A nanobody against bacterial 3-dehydroquinate dehydratase

The target is a bacterial 3-dehydroquinate dehydratase: MRVLVIHGPNLQLLGTREPEIYGRTTLQAIDGRLRALGRALGAFVECRQSNHEGEIVAWIGAAPGQFDGLILNPAAYTHTSVAIRDALAAVGLPAVEVHLSNVHRREAFRRRSLVAPVVLGTVSGLGALGYELALVGLLAHLRGQAVADAFGGLAGDGGNSGAAGGFGKSGGENPALKAPELGEKNR

The starting nanobody, numbered sequentially along its chain, is: EVQLVESGGGLVQPGRSLTLSCAASGFTISSYSMTWYRQAPGKQRELVAFIIDERTYYADSVKGRFTISRDNAKNSIYLQMNSLRPEDTALYYCAARRIGIINNGRAQYYWGQGTQVTVSS

Folding the sequences together gives this model.
């Protein structure tokens, strides 16, 4: 599995400006954790950043055949870029939109993502962790995995394929309140 | 059988024009986004243009020189390429993606085989 992570305008400044407001996590640290998590889950993760709408559109437009899915934090382009929205719709790769802050704390009619209608889902308000959660969710979607299997690689060594923790525990473990199964028919 | 067949490539001199065609069979393009890609030897595939519904997009390198169009009656898309430059030399592909189908989020992509465009003196 190959995933492209795209960071929008000014995200290269994370951790270096206004750390009291946005925290001290740098984009380099986010990308490092994403690549490491990708390796643990058997996926290649490539990270790119641009302040330029046209470059972001070009990367999205060229992704089919090179990547299986996208993670996008469009930053300021979230509310303004029909071009990015149209690129996502045109290529139709599974994509997860990420926002560091909770964009829904404001009145709903004043908060709009032009990107949200054309992505698989959105993670917002969980800071830098939102990227890692987006990667886990995206990979599980691409692989048709249950929730327990999606986290199996984090508990294992990431070495041998078929790390025993994965599929061996999906059946009949349990509890009444339980883990949603994906609606897949495995026959 | 689904097919996309590109045509109209060739050898041309700088400053001249070409029109590429991409004919679809086995599906109706009206419900699809249609994209032109190109790939030069030793380079990565790049986006040239796409059309989705009535909106078009062009890469910066071709904007103002190239025009994508769609003819639903002929089930085809076109790429009009004007003011061709040596750097436009590439294998040109069309691709199709059905709009609005997100069954578990997997894209259903159709790819053409490509048509060669060579711009040289």
């Amino acid at each position: 599995m190959r995933v492209l992570v795209i960071h929008g305008p000014n995200l290269q400044l994370l951790g270096t400006r206004e750390p009291e407001i946005y925290g001290r996590t740098t984009l380099q640290a986010i990308d490092g954790r994403l690549r490491a998590l990708g390796r643990a889950l058997g996926a290649f993760v490539e990270c790119r950043q641009s302040n330029h709408e046209g470059e972001i559109v070009a990367w999205i437009g060229a992704a089919p055949g090179q990547f299986d899915g996208l993670i996008l934090n469009p930053a300021a382009y979230t509310h303004t870029s029909v071009a990015i929205r149209d690129a996502l719709a045109a290529v139709g790769l599974p994509a997860v939109e990420v926002h560091l802050s909770n964009v829904h704390r404001r009145e709903a009619f004043r908060r709009r993502s032009l990107v949200a209608p054309v992505v698989l889902g959105t993670v917002s308000g969980l800071g830098a962790l939102g990227y890692e959660l987006a990667l886990v969710g995206l990979l599980a979607h691409l692989r048709g995995q249950a929730v327990a299997d999606a986290f199996g690689g984090l508990a294992g060594d990431g070495g041998n394929s078929g790390a025993a923790g994965g599929f061996g525990k999906s059946g009949g473990e349990n509890p009444a309140l339980k883990a949603p199964e994906l609606g897949e028919k495995n026959r | 059988e689904v097919q996309l067949v590109e045509s109209g490539g060739g050898l041309v001199q700088p400053g001249r024009s070409l029109t590429l065609s991409c004919a679809a069979s086995g599906f109706t393009i009206s419900s699809y986004s249609m994209t032109w890609y190109r790939q030069a030897p030793g380079k990565q595939r790049e986006l040239v243009a796409f059309i989705i519904d009535e909106r078009t997009y062009y890469a910066d390198s071709v904007k103002g020189r190239f025009t994508i169009s769609r003819d639903n009656a002929k089930n085809s898309i076109y790429l009009q390429m004007n003011s061709l430059r040596p750097e436009d030399t590439a294998l040109y592909y069309c691709a199709a993606r059905r709009i609005g189908i997100i069954n578990n989020g997997r894209a259903q992509y159709y790819w053409g085989q490509g048509t060669q465009v060579t711009v040289s003196s």

All structures and binding outcomes described here come from computation, not from measurement.

The first round makes two replacements in the binder's CDR3, R106Y and Y109T, and the predicted association with the target deteriorates sharply. Binder R106 only grazes target H141, but Y109 lies against target P64 and V91 and hydrogen bonds to the V91 backbone. The variant cannot be placed reliably. Threonine is probably too short to stand in for tyrosine, although either replacement could be responsible. The starting design remains the incumbent.

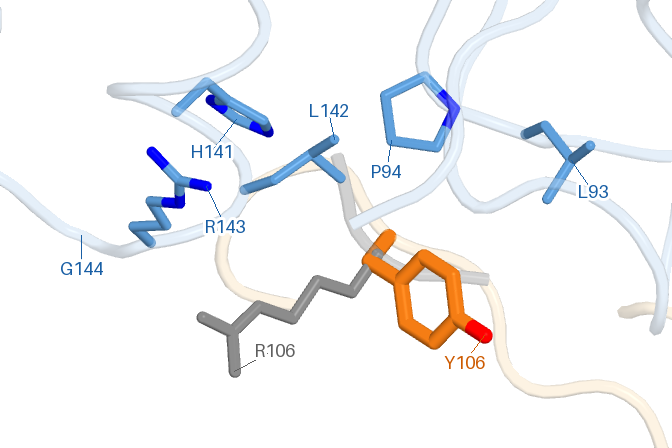
R106Y overlaid on the earlier pose near target P94 and H141, with the old side chain gray, the new one orange and target residues blue. Only one of the repeated predictions is pictured each time, with dashes for its possible hydrogen bonds; some don't hold up in repeat predictions, and the text doesn't count them.

With R55N in CDR2, the binder is expected to bind less avidly. The arginine rests on target V82 and forms a salt bridge with D86, while the variant has no dependable pose. A shorter, neutral asparagine cannot supply that charge pair, which likely explains the loss.

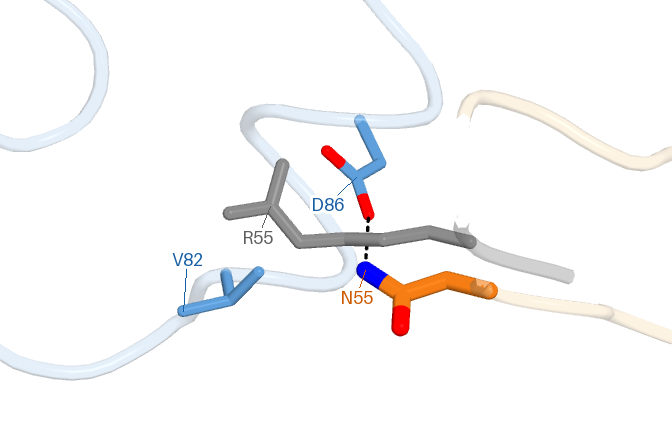
R55N beside target V82 and D86.

With F50Y and Y57E, the computed affinity falls steeply. Binder F50 covers target D86, A87 and A90, and binder Y57 leans on target V57. No convincing complex emerges for the variant. The added hydroxyl may crowd a close fit, or the glutamate may be repelled by target D86.

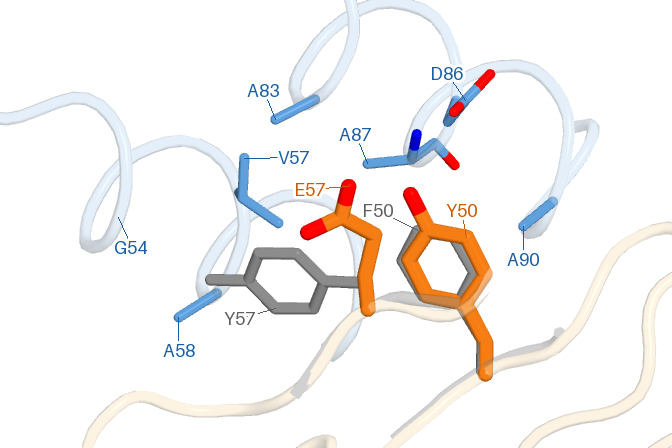
F50Y and Y57E overlaid on the earlier pose, with target V57, D86, A87 and A90.

With I52V and N104P, the modelled association seems to deteriorate greatly. Binder I52 sits against target D86 and A89, whereas N104 only brushes target H141. The variant's placement is uncertain. Valine shortens a nonpolar contact and proline restricts the CDR3 backbone, and either could be costly.

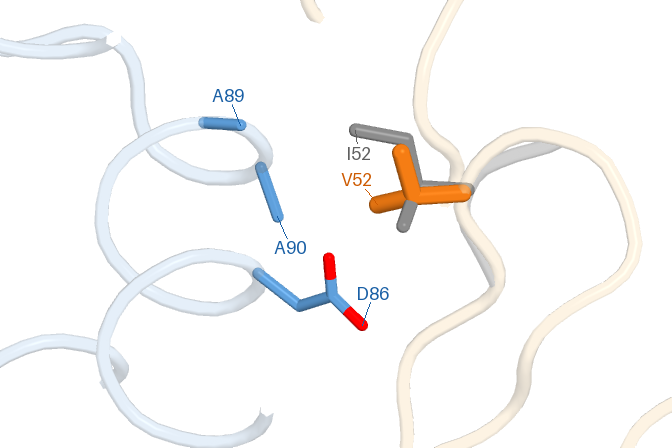
I52V overlaid on the earlier pose, with target D86, A89 and A90.

With A107Y, the binder is predicted to bind about as before. The alanine hardly reaches target G92, while the tyrosine lies on target L93 and P94 in a shifted pose, and the backbone of binder W111 gains a hydrogen bond to target N186. These added contacts bring no evident benefit, so the incumbent stays.

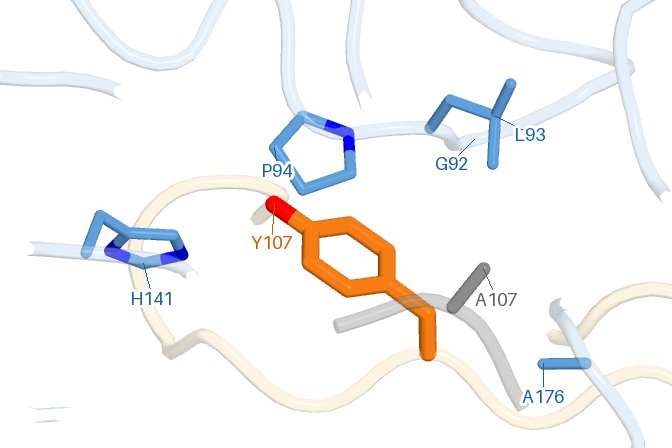
A107Y near target G92, L93 and P94, with the old binder overlaid on the new pose.

With R97Y and A107Q, the predicted affinity rises. Binder Y97 rests on target V91 and G92 as the arginine does, and Q107 gives up the alanine's faint touch on G92 without finding a steady partner. As the pose adjusts, binder L47, F50 and I52 gain contact with target A58, V57 and A90 respectively, while binder Y57 leaves target V57. The gain may come from this reseating, but neither replacement can be credited alone. Both enter the new incumbent.

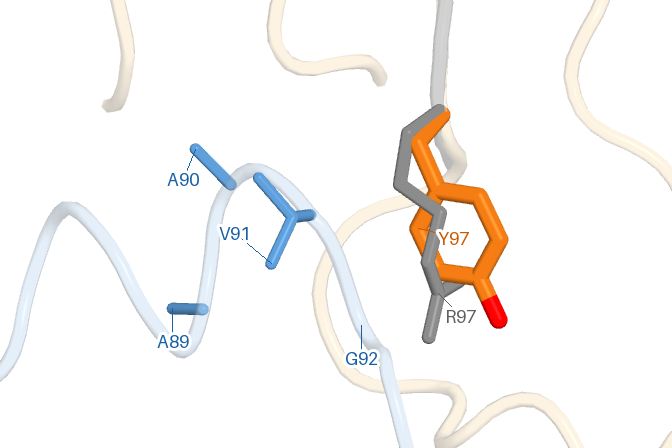
R97Y near target V91 and G92, with the old binder overlaid on the new pose.

With S33E and F50I, the computed association deteriorates severely. In the incumbent, S33 of CDR1 touches target A90 and hydrogen bonds to its backbone, and F50 spans target V57, D86, A87 and A90. The variant finds no reliable pose. Glutamate plausibly brings too much bulk and charge for the serine's niche, and isoleucine lacks the ring's broad face.

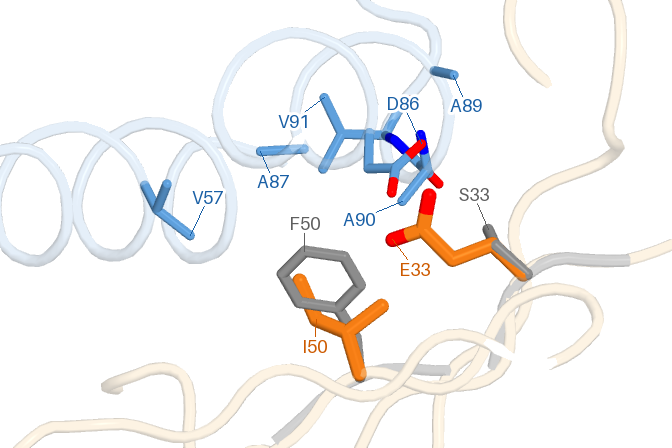
S33E and F50I overlaid on the earlier pose, with target V57, D86, A87 and A90.

With Y58S, the prediction is that the binder may well bind more avidly. Neither side chain makes lasting contact with the target, but the pose moves. Binder Y57 returns to target V57 and gives up a hydrogen bond to D86, binder W111 reaches target P180, and binder L47 and F50 lose their recently gained contacts. The effect appears indirect, and the contacts do not clearly explain it. S58 is carried forward.

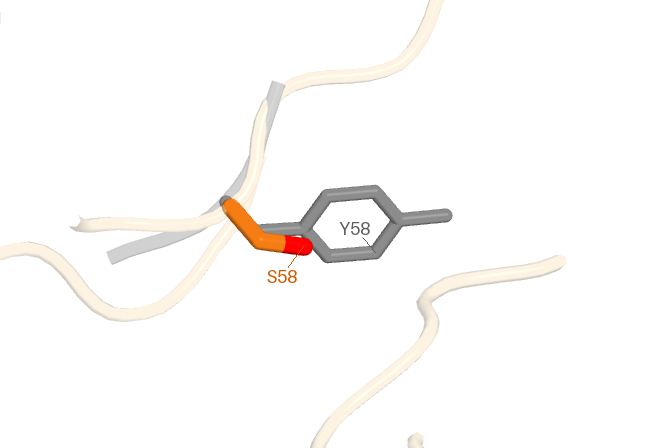
Y58S, with no target residue near enough to be drawn.

With R55Y, the modelled affinity falls a long way. The arginine lies against target D86 and pairs with its charge, and the tyrosine variant cannot be positioned with confidence. Since a small amide and a large ring both do worse here, the positive charge is probably what matters.

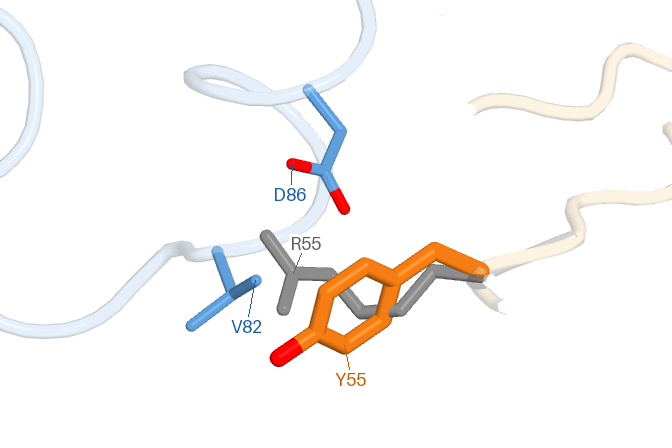
R55Y overlaid on the earlier pose, with target V82 and D86.

With R55V and Y97I, the predicted association deteriorates markedly. Binder V55 scarcely reaches target D86, and the salt bridge is gone. Binder I97 keeps contact with target V91 but loses the tyrosine's packing and hydrogen bond at G92. In the altered pose, binder I52, Y109 and W111 also shed contacts, which a new hydrogen bond from the binder G105 backbone to target H141 apparently cannot offset.

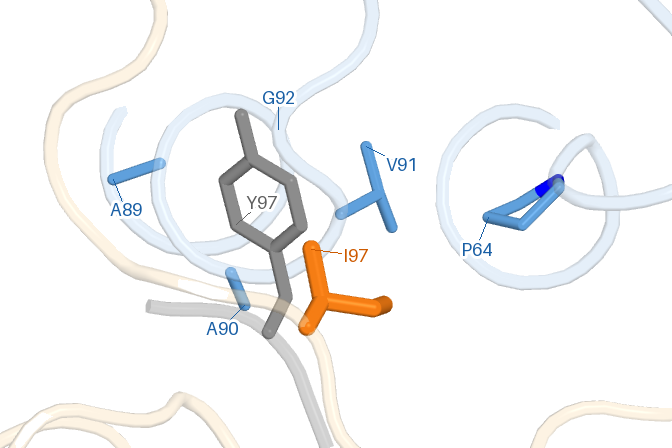
Y97I among target P64, A90, V91 and G92.

With I102L and G105Y, the binder is expected to bind far less avidly. Binder I102 touches target V119, whereas the leucine has no steady partner. At binder position 105, an unengaged glycine gives way to a ring lying on target P94, and the pose shifts. This exchange hardly explains so large a loss, though a change in loop shape might.

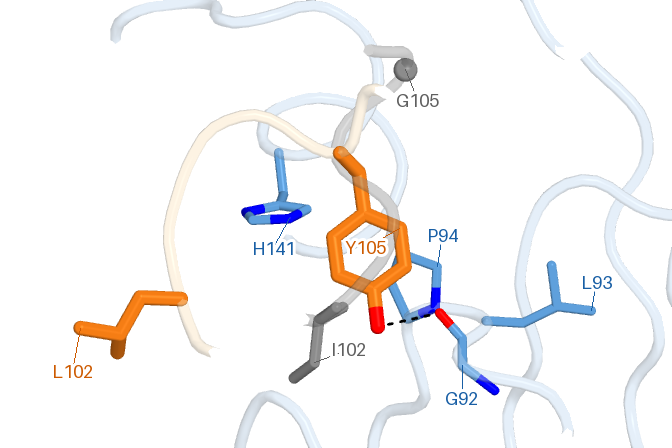
I102L and G105Y near target G92, P94 and H141, with the old binder overlaid on the new pose.

With Y97R and G105P, the computed affinity rises. The restored arginine still lies on target V91 and G92, but trades the tyrosine's hydrogen bond to G92 for bonds to the backbone of A89, A90 and V91, as suits a group rich in donors. Unlike the glycine, binder P105 nestles against target P94, H141 and L142, and its backbone hydrogen bonds to target N174. Binder I102 gains contact with target G92, and binder N103 bonds to the backbone of target A95 and V118. Proline may steady the loop in a fitting shape, though its share is not isolated. Both replacements pass into the incumbent.

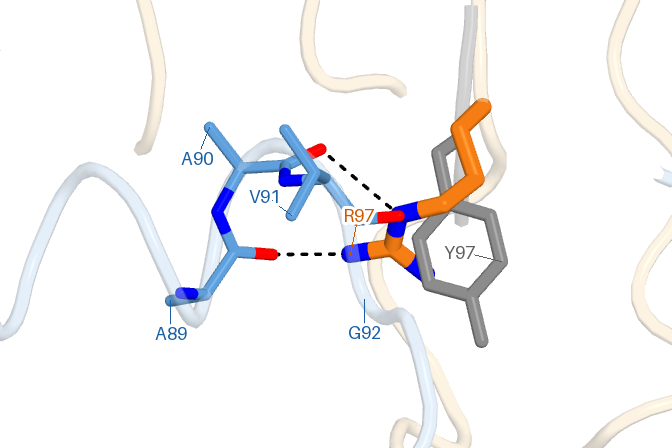
Y97R beside target A89, A90, V91 and G92.

With R97T and P105V, the modelled association seems to deteriorate. Binder T97 merely brushes target A90 and V91, without the arginine's hydrogen bonds, and V105 keeps only a faint touch on target H141. Binder N103 also loses its hold on target G92, P94 and A95, suggesting that the contacts of this loop depend on one another.

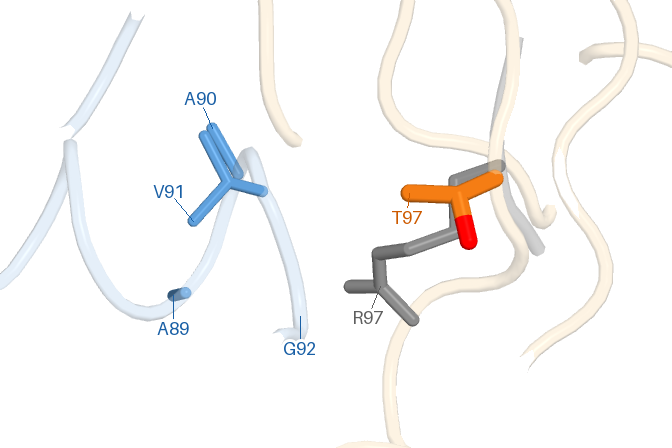
R97T beside target A89, A90, V91 and G92.

With Y110G, the binder is predicted to bind much less avidly. The tyrosine rests on target N186, while glycine makes no steady contact. The pose changes, parting binder R45, L47 and Y57 from target P64, V57 and A83 respectively, although binder R55 gains target V82. The ring may help support the base of CDR3.

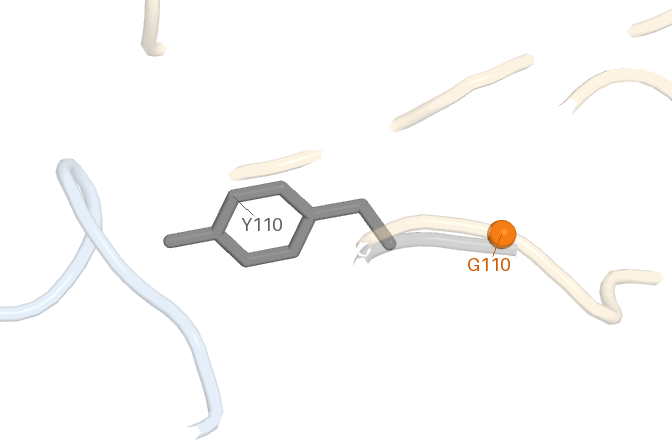
Y110G, with the old binder overlaid on the new pose and no target residue near enough to be drawn.

With Y110S, the expected affinity falls. Serine also loses target N186, and in the shifted pose binder N103 loses its bond to target V118 and binder P105 leaves target P94. The penalty is milder than with glycine, perhaps because both remove the ring but serine loosens the backbone less.

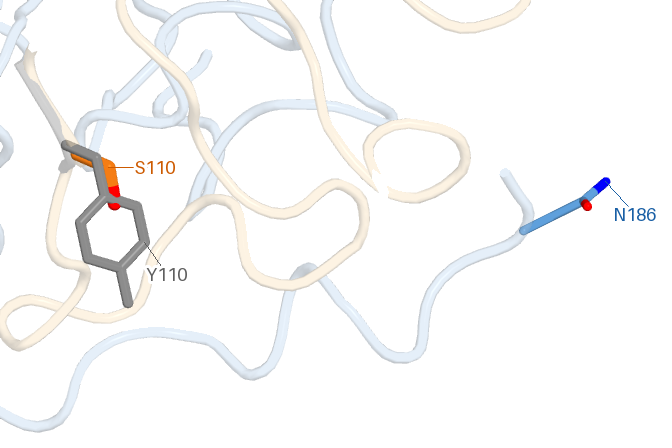
Y110S beside target N186.

With I52R and R97K, the computed association deteriorates drastically. In the incumbent, I52 covers target A89 and A90 while R97 bonds to the backbone of the same stretch. The variant has no trustworthy pose. Arginine is probably a poor match for these small nonpolar residues, and lysine keeps the charge at 97 but not the spread of donors.

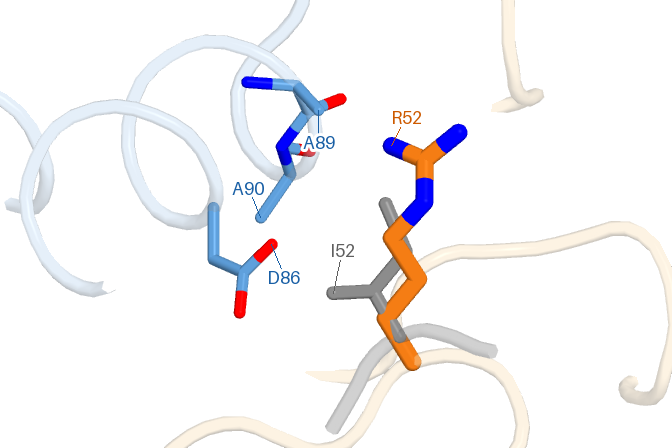
I52R overlaid on the earlier pose, with target D86, A89 and A90.

The best design is the incumbent from the twelfth round. It differs from the start by Y58S, G105P and A107Q and is predicted to bind far better, with a confidently modelled interface: EVQLVESGGGLVQPGRSLTLSCAASGFTISSYSMTWYRQAPGKQRELVAFIIDERTYSADSVKGRFTISRDNAKNSIYLQMNSLRPEDTALYYCAARRIGIINNPRQQYYWGQGTQVTVSS

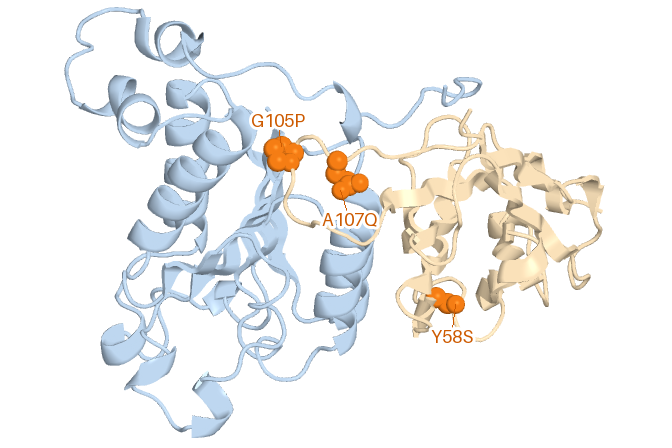
The final complex, with the target pale blue, the binder pale orange and the side chains that differ from the start as orange spheres.

Against this target, the predictions favor a binder that grips the target stretch from D86 to G92. On the binder, this means arginine at 55 to pair with target D86, nonpolar F50 and I52 over the target's alanines, and a small S33 and aromatic Y109 bonding to exposed backbone. Binder position 97 accommodates arginine or tyrosine, both long enough to pack and hydrogen bond. Further along CDR3, I102, N103 and a compact P105 engage the target surface around P94, V118 and H141, while tyrosine is preferred at 110 and serine over tyrosine at 58.

The predictions disfavor neutral residues at binder position 55 and small ones at 110. They also disfavor variants that bring charge to binder positions 33, 52 or 57, or shorten 97 or 109, though that evidence comes from paired replacements. Added bulk that merely touches more of the target brings no assured gain.